Interviewer: What is the target?

Designer: It is an ArsR-family transcriptional regulator from Actinomycetes, possibly just one domain of it. The binder is a nanobody.

Interviewer: The target's sequence is MVEARFDAVIHAPLRLRICGLLRPVDGLDFALLRDSLEVSDATLSKHVKTLTAAGYVTSRKAASTERSDGRRIMWLSLTGPGRLAFDGHVRALREIVGTGS
The starting nanobody is QVQLQESGGGLVQAGGSLRLSCAASGNDVRILNMGWYRQAPGKERELVAGITIFGSTKYADSVKGRFTISRDNAKNTVYLQMNSLKPEDTAVYYCAVEAARRLSSSGRYTYWGQGTQVTVSS

Predicted structure:
């Protein structure tokens, strides 16, 4: 059980969605995340940098055989601390809205 | 792998309505974005409508105001309500989904349904 802990870095609307999309999977490519959030490359990159600086997200470049243009993909994942911070933030939100335990 | 089950196509008179459905299922995947494409004989496949996991929609200009895309995230099902149908809407309609694997770091996957025929008679 994670302790409830409101996290202002995660609470920004876009960063909350970024963490929510990353939480149940080992990672997502940057383009899929961008398309799902409907934001520009520059906007997504800015928020990913903020999460990375907080120690919550990590990235790596990888080759993808699915791309016909041979471009490398940027693969994004929550770190261990990122998963814990997100879970604590979700619990804090539940307590704020009166559904927490 | 993702399995797609499409339904709701058929023959309808101009001005009529049809509702397409596509249920997505699969092991070890998260369904993110869903949509409908169509292909008429002799033409390239084109996007009709798309919807993100957060509910944001987009439409081809030719169907705006007549077609409505929606989804039920609990059922991983996407719907296309097609109203005021015209003969030029006649095509094979394909469900498409983008998914991420829950247990793998490989990239995204796009999956396509088998297609369902929509025929609009004048």
Where do they meet?

Designer: The target's site includes helical residues R17, L21, A31, L32 and R34 through L37, loop residues P24 through D29, E38 and E66, and strand residues I73 and W75. Numbering runs sequentially along each chain, without an antibody scheme. Every structure and outcome here is a model's prediction, plausible but untested by experiment.

Interviewer: The first step is E98Y, in the binder's CDR3, where glutamate rests against target L32. What happens?

Designer: It gives a predicted loss, so the starting design remains the running best. The model cannot place the binder reliably. The ring may be too bulky here, but there are no dependable contacts to check.

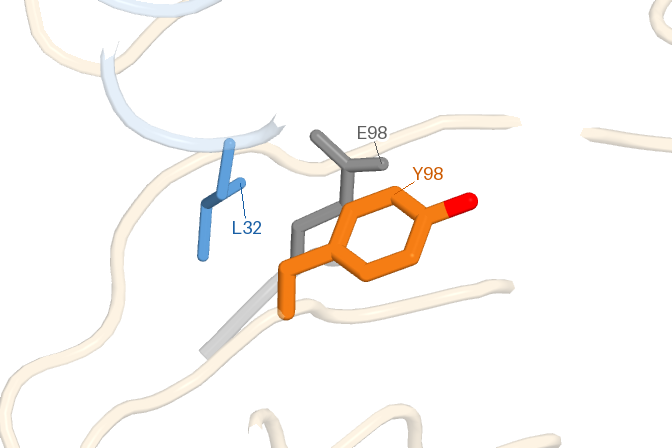
E98Y beside target L32, with the old side chain gray, the new one orange and the target's residues blue. Here and below, any dashes link polar atoms that lie close in one sampled model; the discussion ignores those that don't recur across predictions.

Interviewer: What about T52A, in CDR2? The threonine lies against target E38.

Designer: Another predicted loss, again with no trustworthy placement. Threonine may support the loop or its fit against E38, though that is a guess.

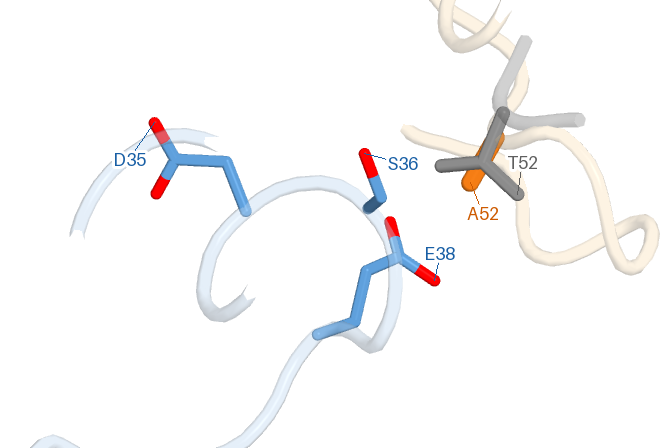
T52A with target D35, S36 and E38.

Interviewer: S105G changes a CDR3 serine that grazes target R60 and W75. Does it matter?

Designer: The prediction is essentially unchanged, so serine stays. Glycine brushes target D26, and binder R30 loses contact with target V25. The serine seems to contribute little in this design.

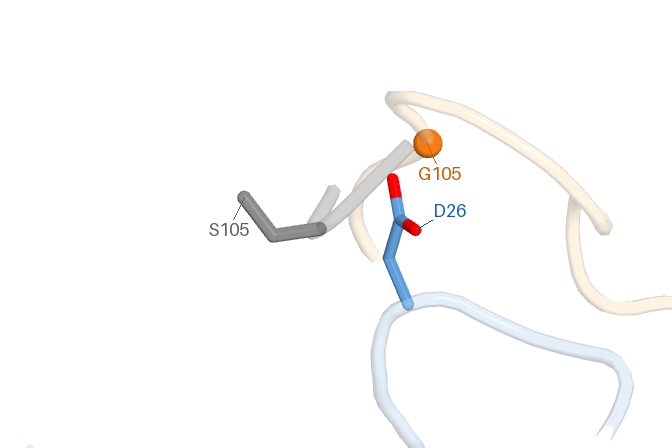
S105G near target D26, with the old binder laid onto the new pose.

Interviewer: And I53T, where the CDR2 isoleucine sits against target L21?

Designer: That comes out as a predicted loss. Threonine only skims target L21 and S36. Being smaller and more polar, it probably covers the leucine less well.

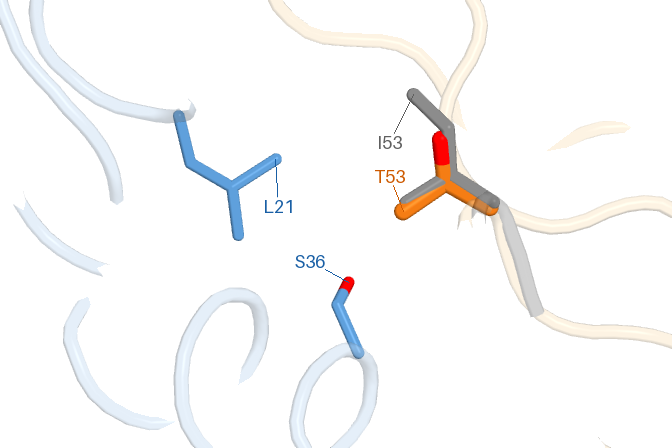
I53T with target L21 and S36.

Interviewer: L103R replaces a CDR3 leucine in faint contact with target D26. How does it fare?

Designer: A predicted gain makes this the running best. Arginine's own contact with D26 is still faint, but binder R102 now forms a backbone-to-backbone hydrogen bond with D26, and the backbone of binder S105 bonds to target R60. A positive charge near the aspartate may help settle the loop.

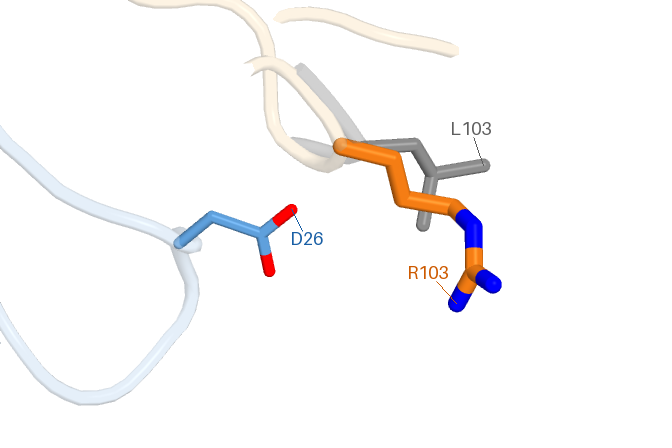
L103R near target D26.

Interviewer: In CDR1, R30 hydrogen-bonds to the backbone of target G20 and L21 and leans on L21 and P24. What does R30G do?

Designer: The predicted loss is large. Only a slight touch on target V25 remains. Glycine has no side chain to cover this largely nonpolar patch, and it may also loosen the loop.

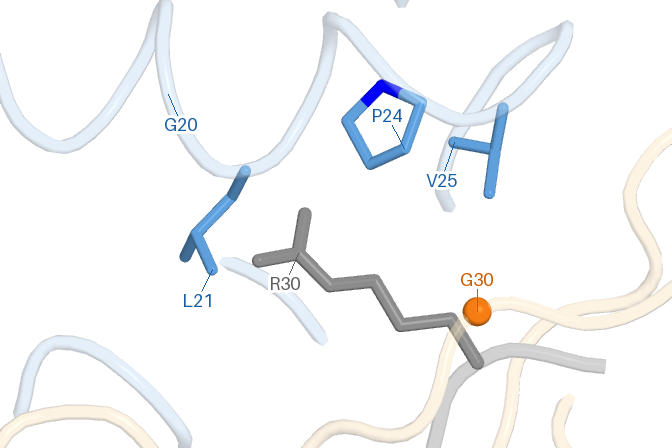
R30G with target G20, L21, P24 and V25.

Interviewer: Next is F54V. This CDR2 phenylalanine nestles against target R17, L21 and L37.

Designer: The model predicts a loss. Valine keeps R17 and L37 but misses L21, and binder R30 loses its hydrogen bond to that residue's backbone. Valine is probably too small to span the patch.

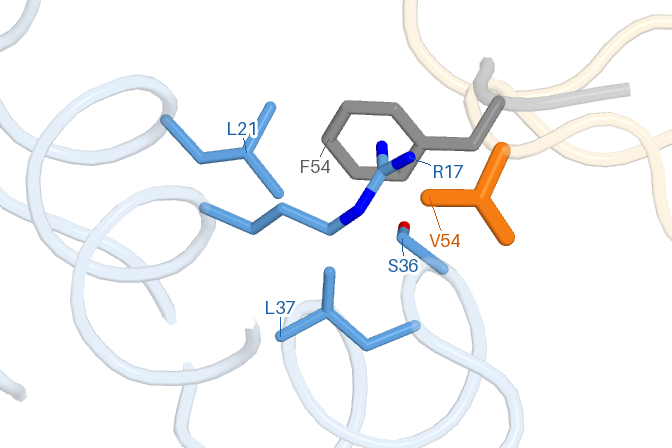
F54V with target R17, L21, S36 and L37.

Interviewer: What of S104T, at a CDR3 serine on the fringe of target D26 and W75?

Designer: There is no appreciable predicted change, and it is not kept. Threonine makes the same light contacts, while the bond from binder S105 to target R60 disappears, apparently at little cost.

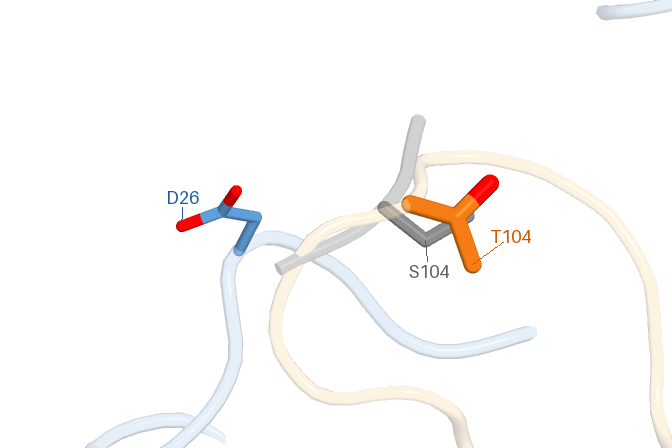
S104T near target D26.

Interviewer: N33 in CDR1 touches target S36 and hydrogen-bonds to it. How does N33T compare?

Designer: It brings a predicted loss. Threonine hardly reaches S36 and the bond is gone, as is the one from binder R30 to target L21. Asparagine's longer reach and amide group likely suit this spot.

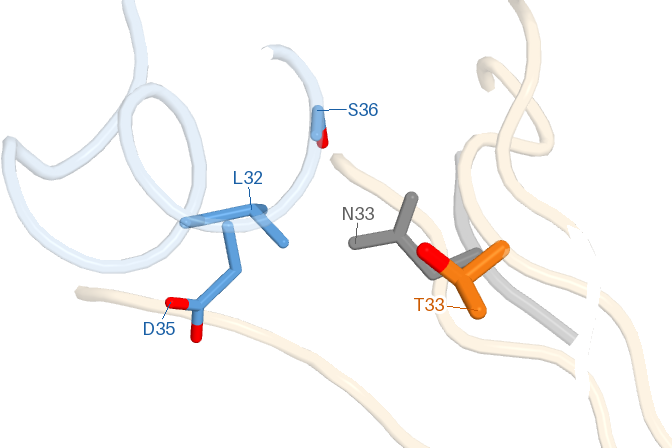
N33T with target L32, D35 and S36.

Interviewer: R101I alters a CDR3 arginine that just brushes target V25. Any effect?

Designer: The prediction stays level, so arginine remains. Isoleucine is equally peripheral. The hydrogen bonds from binder R30 to target L21 and binder S105 to target R60 both vanish, suggesting neither is decisive alone.

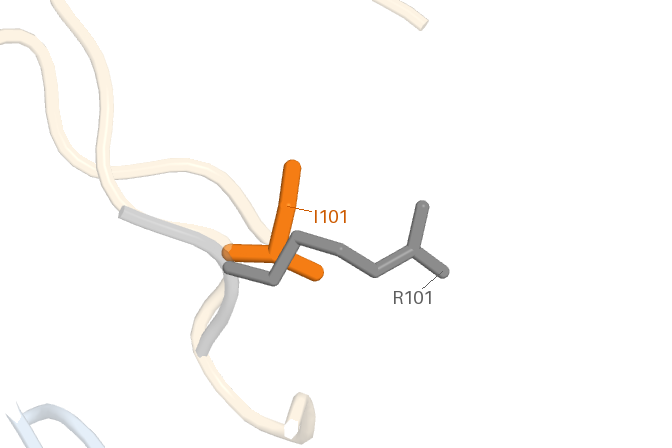
R101I, with no target residue close enough to be drawn.

Interviewer: F54L returns to the phenylalanine against target R17, L21 and L37. How does leucine do?

Designer: Like valine, it yields a predicted loss. It holds only L37. Neither aliphatic replacement covers the whole patch, which points to a need for the ring's breadth.

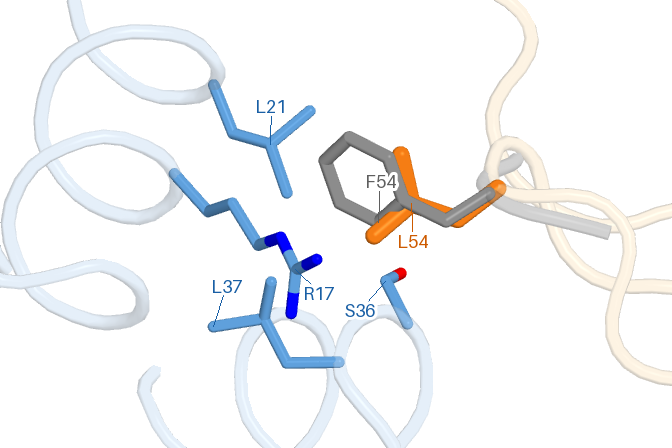
F54L with target R17, L21, S36 and L37.

Interviewer: This step combines R30M, S56N and R102K. Beforehand, R30 bonds to the backbone of target G20 and L21 and contacts L21 and P24. S56, in CDR2, touches and hydrogen-bonds to target E38, and R102 has its backbone bond with target D26.

Designer: Together they deliver a predicted gain and become the running best. M30 trades the hydrogen bonds for nonpolar contact with target P24, V25 and L28. N56 keeps the E38 interactions, and K102 keeps the D26 bond while adding contact with V25. Binder L32 also reaches target L21, while the S105 bond to target R60 goes.

No single mutation can take the credit. Still, set beside glycine, methionine suggests that position 30 needs a long side chain more than a charge.

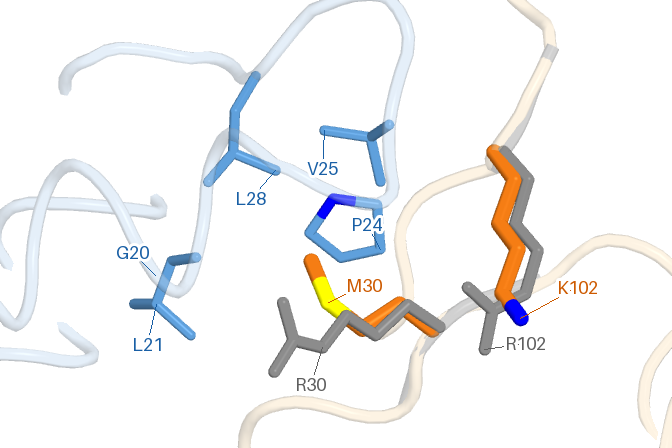
R30M and R102K with target G20, L21, P24, V25 and L28.

Interviewer: R108, in CDR3, lies against target L32 and forms a salt bridge with D35. What does R108Y bring?

Designer: A predicted loss. Tyrosine contacts target D29 and L32, but the salt bridge is gone, and the backbone of binder S105 switches its bond from target W75 to R60. Removing a positive charge near acidic residues is the likely cost.

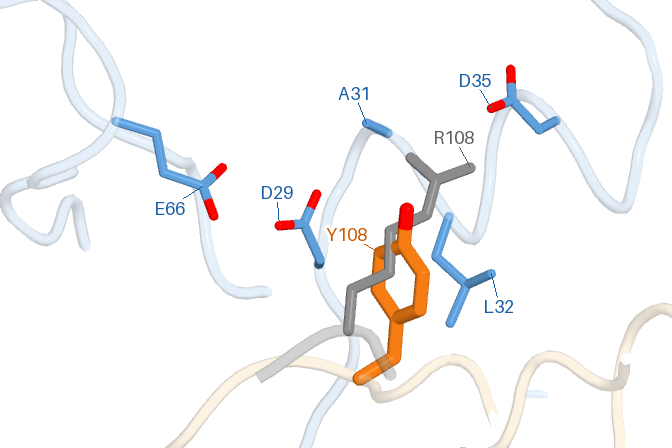
R108Y with target D29, A31, L32, D35 and E66.

Interviewer: E98L revisits the glutamate against target L32. What is the result?

Designer: This time there is a predicted gain, and the mutation joins the running best. Leucine contacts target L32 and D35. Binder N33 replaces its earlier S36 bond with bonds to the backbone of target D35 and S36, and binder Y109 settles against target A31. Binder L32 slips off target L21, and binder N56 no longer rests on target E38.

Leucine plausibly offers a nonpolar partner for target L32 and removes a negative charge near D35, without tyrosine's bulk.

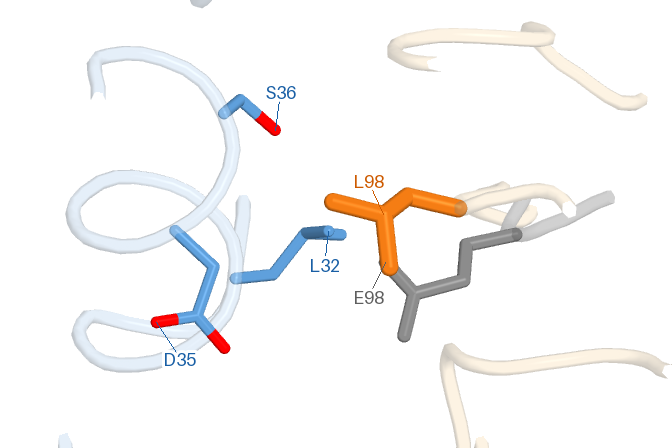
E98L with target L32, D35 and S36.

Interviewer: And K102Y? The lysine touches target V25 and shares a backbone bond with D26.

Designer: Neither gain nor loss is predicted, so lysine stays. Tyrosine preserves both interactions, and binder Y109 adds a bond to the backbone of target A31. Position 102 probably tolerates different side chains because its hydrogen bond uses the main chain.

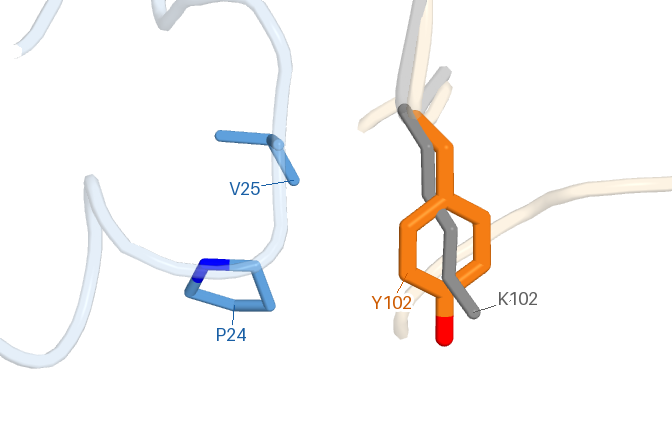
K102Y with target P24 and V25.

Interviewer: Y109, in CDR3, covers target A31, L32 and D35 and hydrogen-bonds to D35. What follows from Y109L?

Designer: A loss is predicted. Leucine finds no lasting contact with the target, and binder L98 parts from D35. Binder R108 regains a salt bridge with D35, but that does not compensate. Tyrosine's ring and hydroxyl appear to suit this partly nonpolar, partly acidic surface.

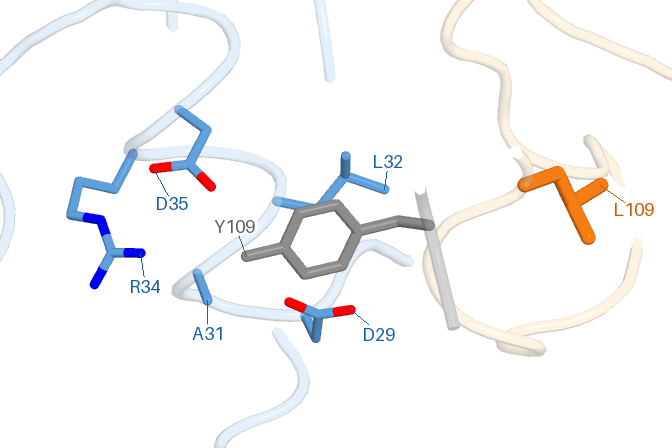
Y109L with target D29, A31, L32, R34 and D35.

Interviewer: G107S changes a CDR3 glycine in glancing contact with target D29, E66 and I73. How does it turn out?

Designer: The prediction holds steady, and glycine is retained. Serine merely grazes target E66 and W75, so it seems to add little.

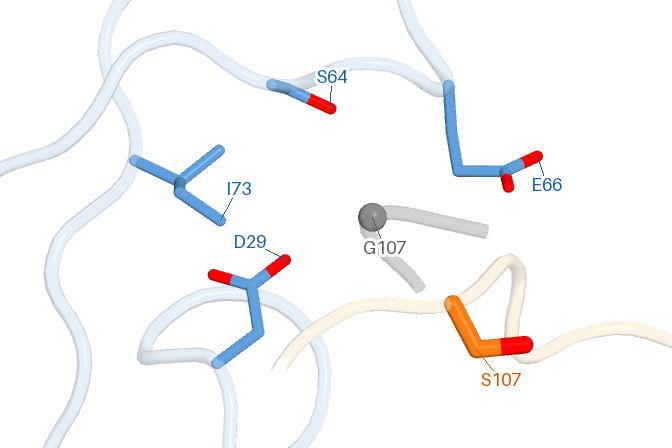
G107S with target D29, S64, E66 and I73.

Interviewer: Which design is best overall?

Designer: The one carrying R30M, S56N, E98L, R102K and L103R. It shows a large predicted gain over the start, with a confidently modelled interface.
Its sequence is QVQLQESGGGLVQAGGSLRLSCAASGNDVMILNMGWYRQAPGKERELVAGITIFGNTKYADSVKGRFTISRDNAKNTVYLQMNSLKPEDTAVYYCAVLAARKRSSSGRYTYWGQGTQVTVSS

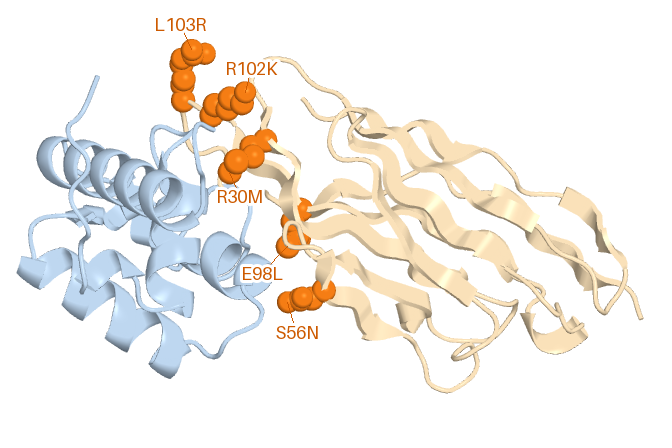
The whole final complex, with the target pale blue, the binder pale orange and the side chains that differ from the start as orange spheres.

Interviewer: What does this target want from a binder?

Designer: The predictions favor nonpolar cover for its nonpolar patches. That means a long side chain at binder position 30 over target P24, V25 and L28, isoleucine at 53 against target L21, and phenylalanine at 54 across target R17, L21 and L37. Along the target's A31 to S36 stretch, they favor leucine at binder position 98, tyrosine at 109 and a hydrogen-bonding asparagine at 33.

Near the acidic residues, they favor arginine at binder positions 103 and 108, which end up against target D26 and E66 respectively. Binder T52 sits beside target E38, which also forms a salt bridge with binder K58. Binder positions 101, 102, 104, 105 and 107 tolerate the substitutions tried, with 102 keeping its backbone bond to target D26.

The predictions argue against smaller replacements at binder positions 52, 53, 54 and 109, threonine at 33, tyrosine at 98 or 108, and above all glycine at 30.